Scientist: The target is a winged helix-turn-helix transcriptional regulator from Pseudomonadota. The site is mostly helical, with a short loop and part of a strand alongside, and the binder is a 114-residue nanobody.

Target sequence: MSDSKICEYLDDIRTINVFDQQCAGHMLINHIADKWTLLVIFSLCQGVKRHSQIMAQIQGISPKMLTQTLRKLEAAGLVSREAFAEVPPRVEYRLTEIGESLASPLASLCSWAEDNYSTIKAMWDSHVPAENVA

Starting binder: QVQLVESGGGLVQAEGSLRLSCLVSGDIFRYSSMGWYRQAPGKQREFVARIFILGGTEYADSVRGRFTISKDNSKKTLYLQMGSLQPEDTAVYYCRLISTKVYWGQGTQVTVSS

Modelled complex:
């Protein structure tokens, strides 16, 4: 963790400035704020998986996109990759300890979505216009 | 404050069984991955078993088939059912929980006599 705080914290008052590019919250958003990254994290919340197992679970992801996403997550320290000397070689992916600690609050967000699903879906269905006119 | 309290350890004969419990105080049990580790005297702490946030499990090779990890969310308790115990399983067993932080219990002693 950086010794210099870019986000200012006070004991009783906290200001988290996700709009400051040097703030930890902004950096995190840059790494995980896309559909494929979040879905891969959630797939690995179920346990250790091979590339093919992750791809089968995530509808619509291409093999190239999954590989790129896994490499990004590995580079960020959230996922680790282990290769076993077998024939053919077996490669497994897992959340690291810090990756699991990130997944915990993300799972809470999904719980919120499930708790509010009927409300959210009804609102989204009612707000989809039949046509847009200029 | 969050605390993890292990219980259920003790002395047992070889081939016997024990069930360890880890009670979690606080509101961090939900959506946390948890696991068991053990440390024999003079050795490094080693992985035993874990349960991932969404329920998958993983075991060390030395215990696969003999130990079973499980969670009871309503009781905020993690379990380790240990069967076919051997003297090599003698260790202090620690509960670990990962939420936004990593938490460890103080450990419970398991001693397997031959």
């Amino acid at each position: 963790m950086s010794d210099s705080k870019i986000c200012e914290y006070l004991d009783d008052i906290r200001t988290i400035n996700v709009f400051d590019q040097q703030c930890a919250g902004h950096m995190l958003i840059n790494h995980i704020a896309d559909k494929w990254t979040l879905l891969v994290i959630f797939s690995l919340c179920q346990g250790v998986k091979r590339h093919s197992q992750i791809m089968a679970q995530i509808q619509g992801i291409s093999p190239k996109m999954l590989t790129q996403t896994l490499r990004k997550l590995e580079a960020a320290g959230l996922v680790s990759r282990e290769a076993f000397a077998e024939v053919p070689p077996r490669v497994e992916y897992r959340l690291t300890e810090i990756g699991e600690s990130l997944a915990s609050p993300l799972a809470s967000l999904c719980s919120w979505a499930e708790d509010n699903y009927s409300t959210i879906k009804a609102m989204w269905d009612s707000h989809v216009p039949a046509e847009n006119v200029a | 404050q969050v605390q993890l309290v292990e219980s259920g350890g003790g002395l047992v004969q070889a081939e016997g069984s024990l069930r360890l419990s880890c009670l979690v105080s606080g509101d961090i049990f939900r959506y946390s991955s948890m696991g068991w580790y053990r440390q024999a005297p003079g050795k490094q702490r080693e992985f035993v078993a874990r349960i991932f946030i969404l329920g998958g499990t993983e075991y060390a090779d030395s215990v696969r088939g003999r130990f079973t990890i499980s969670k009871d969310n309503s009781k905020k308790t993690l379990y380790l059912q240990m069967g076919s115990l051997q003297p090599e399983d003698t260790a202090v067993y620690y509960c670990r929980l990962i939420s936004t932080k990593v938490y460890w219990g103080q450990g419970t002693q398991v001693t397997v006599s031959s």

How do the two meet?

Colleague: The structures and outcomes here all come from computation, not from measurement. Numbering runs sequentially along each chain, without an antibody scheme.

In the binder's CDR2, I53, L54 and G56 make backbone hydrogen bonds to target C45 and Q46. Binder Y31 in CDR1, and I98, T100 and V102 in CDR3, lie along the target helix spanning E97 to S111. Binder R50, E58 and R96 form salt bridges with target E100, R94 and E97, respectively. This design is our reference until a better variant replaces it.

Scientist: Would Y31->F + L54->Y + V102->Y make the binder better?

Colleague: Probably, yes. Binder Y54 keeps leucine's contacts and also reaches target F42 and A107, a nonpolar patch that suits a ring. Binder F31 gives up a hydrogen bond to target S111 but adds contact with S108. Binder position 102 shifts from target E97 to S101, and binder S99 gains a hydrogen bond to target S104. No mutation can take sole credit, and all three enter the reference.

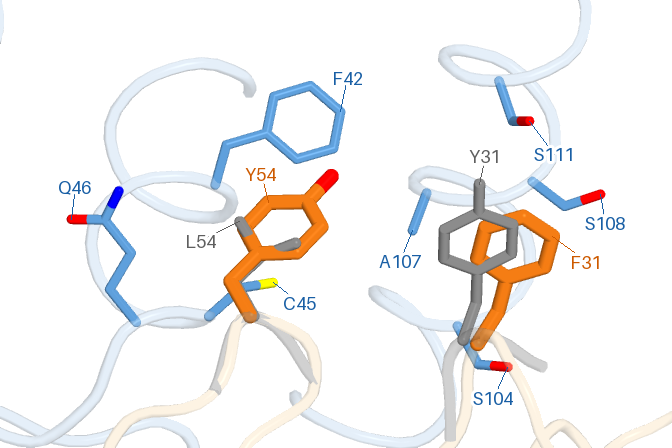
Y31->F and L54->Y near target F42, C45, A107 and S111, with old side chains gray, new ones orange and target residues blue. Each close-up shows one of several predicted models, with close polar atoms joined by dashes; some don't hold up in repeat predictions, and the text doesn't count them.

Scientist: Does S33->K + E58->Q + S99->T weaken the interaction with the target?

Colleague: Yes, it is predicted to weaken it greatly. In the reference, binder S33 and S99 hydrogen-bond to target E100 and S104, and binder E58 pairs with target R94. The variant has no reliable placement, so crowding at the serine positions and loss of the charge pair are only possible causes.

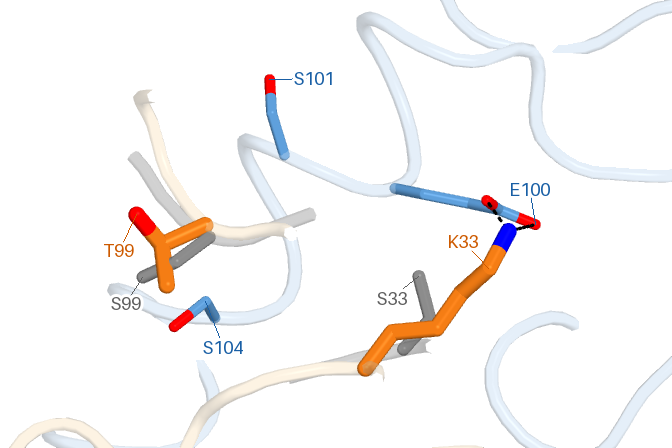
S99->T and S33->K with target E100, S101 and S104.

Scientist: Could F31->S + I98->N + T100->Y give the binder a tighter hold?

Colleague: No, the predicted hold is looser. Binder S31 hydrogen-bonds to target S108 but no longer reaches S111. Binder N98 trades packing against target E97, E100 and S101 for hydrogen bonds to E97, and binder Y100 loses threonine's contact with target P105. Even with a new salt bridge from binder R30 to target D115, the polar gains apparently fail to repay the lost packing.

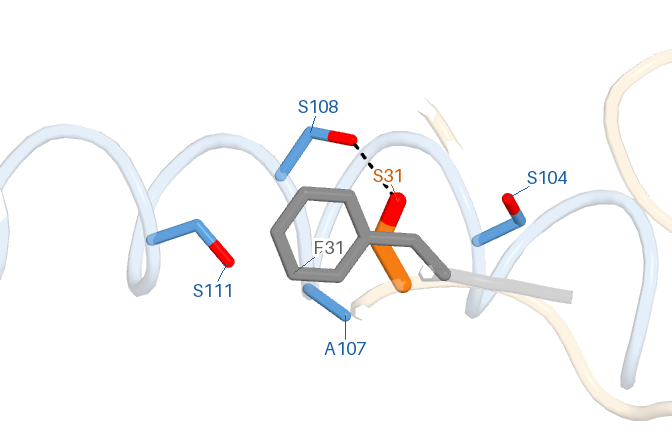
F31->S with target S104, A107, S108 and S111.

Scientist: Would you expect S32->T to help this binder engage the target?

Colleague: No, it should hinder engagement. Either side chain only grazes target S104, so the contacts don't explain the result.

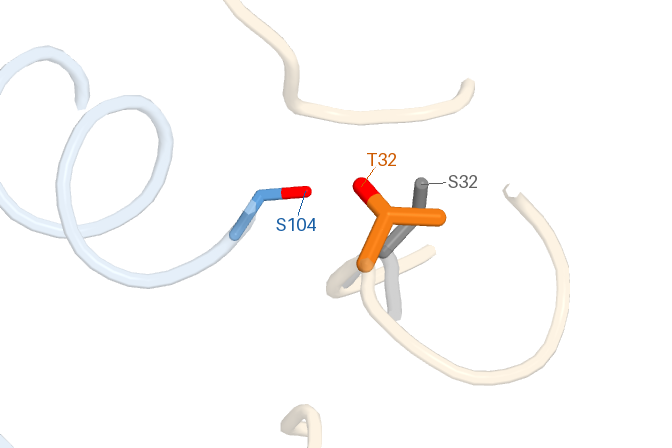
S32->T beside target S104.

Scientist: Would F31->L + S32->M + R96->F help or hurt the interaction?

Colleague: Hurt, and badly, in the prediction. The mutations remove the ring lying against target A107, S108 and S111, enlarge its neighbour, and take away the charge that pairs with target E97. Any of these could matter, but there is no trustworthy model of the new contacts.

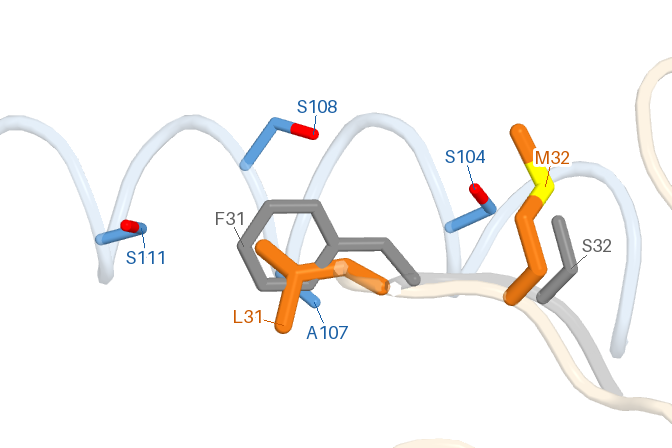
F31->L and S32->M with target S104, A107, S108 and S111.

Scientist: Would F52->I + Y54->R + S99->R make the binder better?

Colleague: Probably not; it looks far worse, and its position on the target is uncertain. In the reference, binder F52 rests on target G47 and V48, binder Y54 covers the patch around target F42, and binder S99 bonds to target S104. Losing both rings while adding two long, charged side chains plausibly spoils that fit.

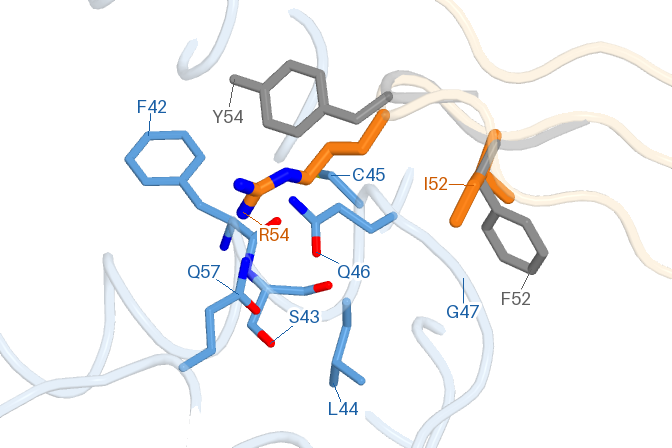
F52->I and Y54->R, overlaid on the reference pose, near target F42, C45, Q46 and G47.

Scientist: Does Y54->E on its own weaken the interaction?

Colleague: Yes, the modelled interaction weakens. Glutamate keeps the backbone bond to target C45 and still touches C45 and Q46, but loses target F42 and A107. A carboxylate is probably a poor substitute for a ring beside those nonpolar residues.

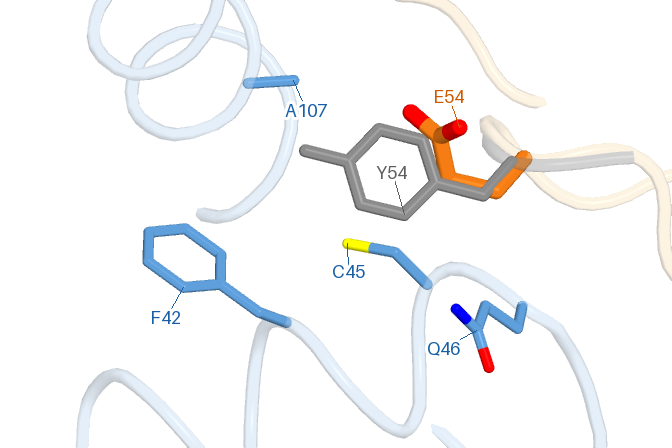
Y54->E with target F42, C45, Q46 and A107.

Scientist: Could F52->W give the binder a tighter hold?

Colleague: Yes, a tighter hold is predicted. Phenylalanine touches target G47 and V48, while the larger indole also spreads over target Q46, R94 and E100. Binder R50 loses its salt bridge to target E100, but the broader packing seems to outweigh that. W52 joins the reference.

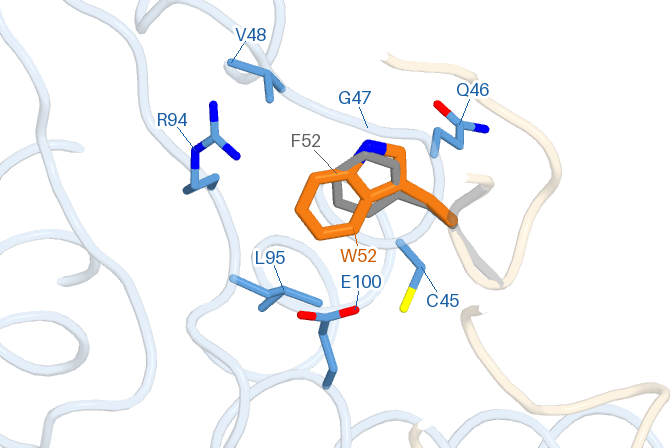
F52->W with target Q46, G47, V48, R94 and E100.

Scientist: Would you expect F31->Y + I53->S + Y102->H to help engagement?

Colleague: No, it should hinder it severely. Binder S53 keeps its backbone bond but loses isoleucine's packing against target C45 and A103. Binder Y31 retains only target A107, and binder H102 only target E97. Since tyrosine at 31 makes fuller contact in the starting design, I suspect the loss of nonpolar bulk at 53, though this variant doesn't isolate it.

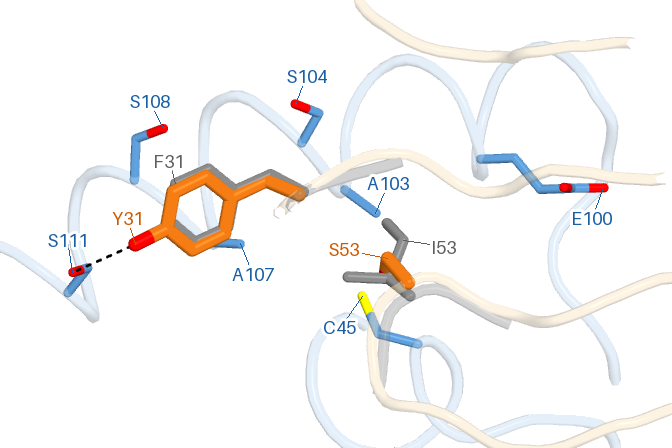
F31->Y and I53->S with target C45, A103, S104 and A107.

Scientist: Would R50->S + I53->H + Y102->F help or hurt?

Colleague: Hurt, by a large computed margin, with no dependable bound arrangement. Polar histidine may fit poorly where isoleucine meets target C45 and A103. But the binder also loses a positive charge near target R94 and the hydroxyl of the ring beside target E97 and S101, so the cause stays open.

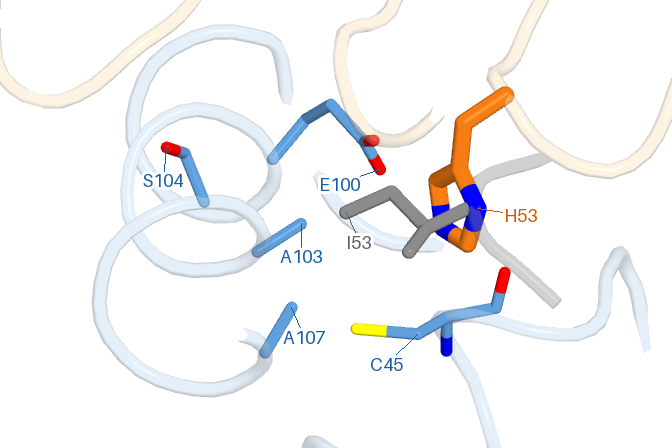
I53->H with target C45, E100, A103, S104 and A107.

Scientist: Would Y54->I make the binder better?

Colleague: Probably not; it looks worse. Like glutamate, isoleucine keeps target C45 and Q46 but misses F42 and A107. A charged and a nonpolar replacement lose the same contacts, which suggests that tyrosine's reach matters and hydrophobicity alone isn't enough.

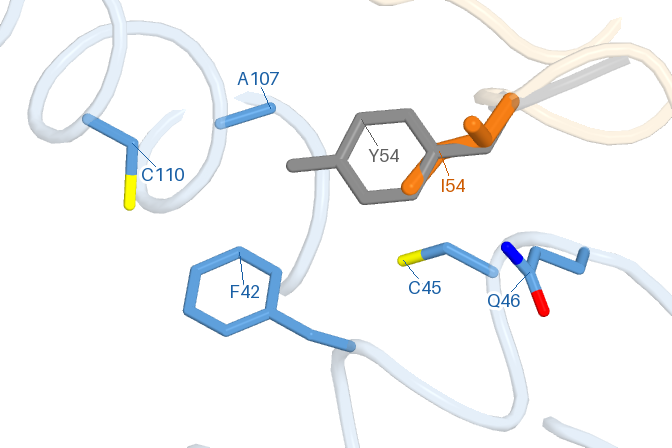
Y54->I with target F42, C45, Q46, A107 and C110.

Scientist: Does I53->V + Y54->W + E58->I weaken the interaction?

Colleague: Yes, sharply, according to the prediction. The mutations shorten the side chain against target C45 and A103, enlarge the ring beside target F42, and remove the partner of target R94. No convincing complex emerges, and we can't tell whether tryptophan alone would be tolerated.

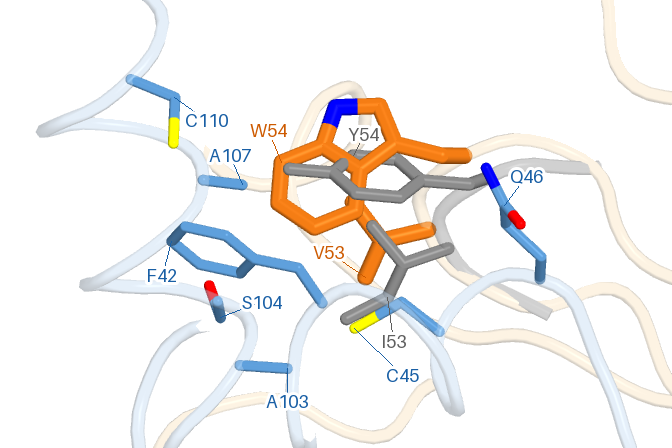
Y54->W and I53->V with target F42, C45, Q46, A103 and A107.

Scientist: Could I28->V + M34->V + R50->K tighten the hold?

Colleague: Yes, the computed hold is tighter. Binder R50 sits near target R94, positive against positive, whereas K50 avoids that and restores the salt bridge to target E100. Binder Y102 gains a hydrogen bond to target S101, while binder S99 loses its bond to target S104. Better charge pairing is a plausible cause, but binder positions 28 and 34, which make no lasting target contact before or after, could act indirectly. All three mutations pass into the reference.

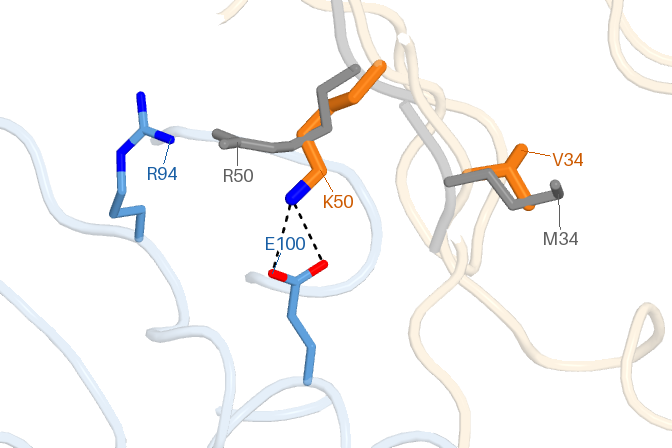
R50->K and M34->V with target R94 and E100.

Scientist: Would you expect Y102->R to help engagement?

Colleague: No, predicted engagement seems unaffected. Tyrosine lies against target E97 and S101 and hydrogen-bonds to the latter, while arginine only brushes target E97 and I98. Those tyrosine contacts may be dispensable, or a positive charge near a glutamate may compensate. The reference keeps Y102.

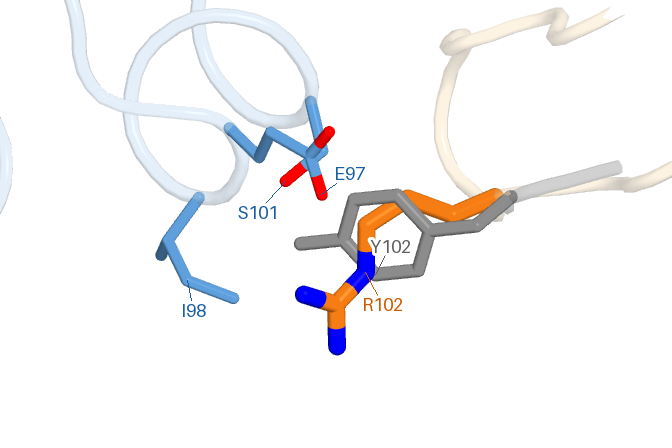
Y102->R with target E97, I98 and S101.

Scientist: Would F31->A + S33->A + Y102->E help or hurt?

Colleague: It is expected to hurt. Binder A31 keeps the backbone hydrogen bond to target S104 and contact with A107, but loses S108 and S111. Binder A33 lacks the hydroxyl that bonds to target E100. Binder E102 makes no persistent contact, perhaps because target E97 repels it.

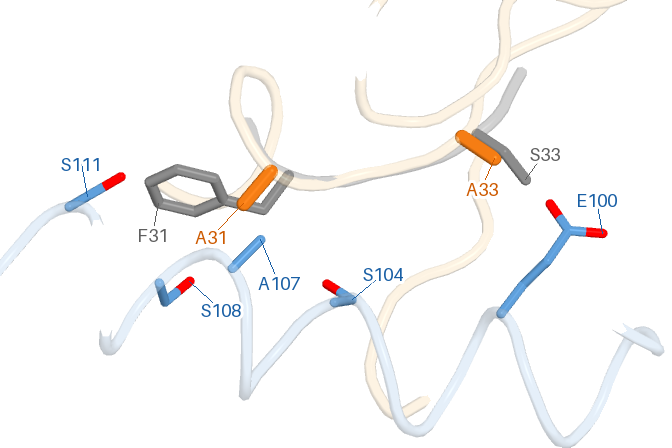
F31->A and S33->A with target E100, S104, A107, S108 and S111.

Scientist: Would R96->K make the binder better?

Colleague: Probably not; it looks unchanged. Lysine preserves the salt bridge to target E97, which suggests that either positive side chain serves. Binder Y102 meanwhile trades target S101 for hydrogen bonds to the backbone of target E97 and I98. R96 stays in the reference.

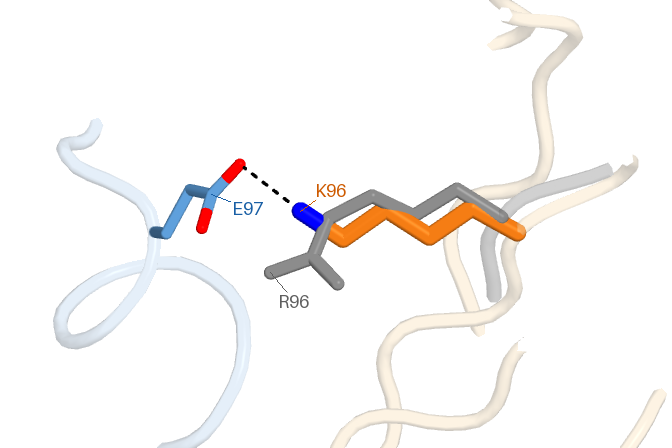
R96->K beside target E97.

Scientist: Does F31->W + R96->Y + T100->I weaken the interaction?

Colleague: Yes, the predicted interaction is much weaker. Binder W31 keeps phenylalanine's contacts and gains a hydrogen bond to target S111, as binder R30 loses its own. Binder Y96, however, cannot form the salt bridge to target E97, and binder I100 loses contact with target P105. These CDR3 losses are the likelier cause, though the mutations aren't separated.

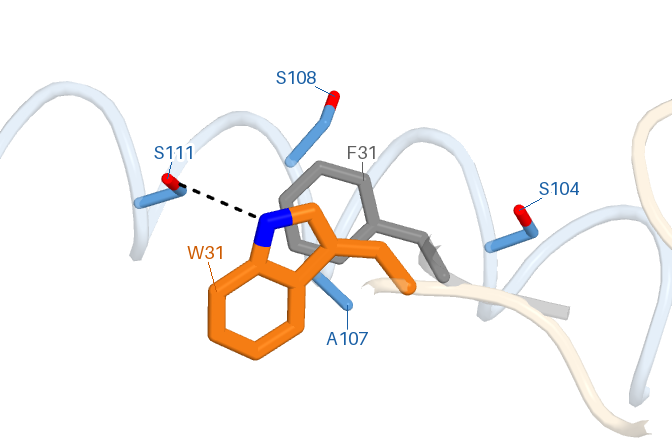
F31->W with target S104, A107, S108 and S111.

Scientist: Which design comes out best overall?

Colleague: The one carrying I28->V + Y31->F + M34->V + R50->K + F52->W + L54->Y + V102->Y. It is predicted to be far better than the start, and its interface is modelled with confidence.

Final binder: QVQLVESGGGLVQAEGSLRLSCLVSGDVFRFSSVGWYRQAPGKQREFVAKIWIYGGTEYADSVRGRFTISKDNSKKTLYLQMGSLQPEDTAVYYCRLISTKYYWGQGTQVTVSS

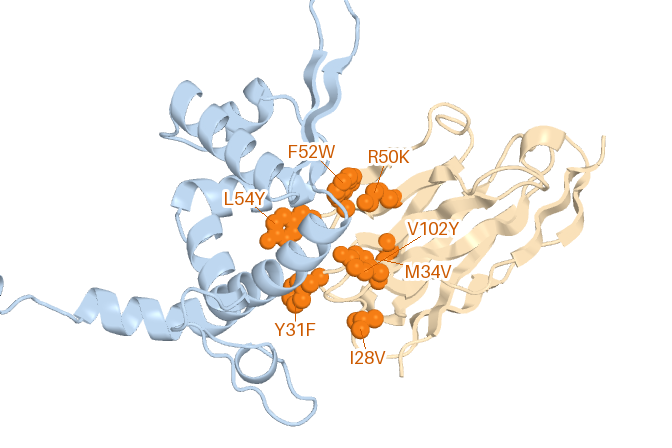
The whole final complex, with the target pale blue, the binder pale orange and side chains that differ from the start as orange spheres.

Scientist: So what does this target want from a binder?

Colleague: The predictions favor a CDR2 that pairs its backbone with target C45 and Q46 and surrounds them with large side chains. The clearest evidence is for tryptophan at binder position 52, spanning the target's loop, strand and helix, and tyrosine at 54, reaching target F42 and A107. Isoleucine at binder 53 also looks worth keeping, though it only ever changes alongside other residues.

Along the target helix, they favor packing from binder F31, I98 and T100, with a small hydrogen-bonding serine at 33, again judging from combined mutations. The preferred charges are complementary: binder K50 for target E100, binder E58 for target R94, and arginine or lysine at binder 96 for target E97. Binder position 102 accepts tyrosine or arginine.

They argue against trading packed side chains for small polar ones, giving up the ring at binder 54, or removing salt-bridge partners. Even a residue that hardly meets the target deserves care, since serine is preferred to threonine at binder 32.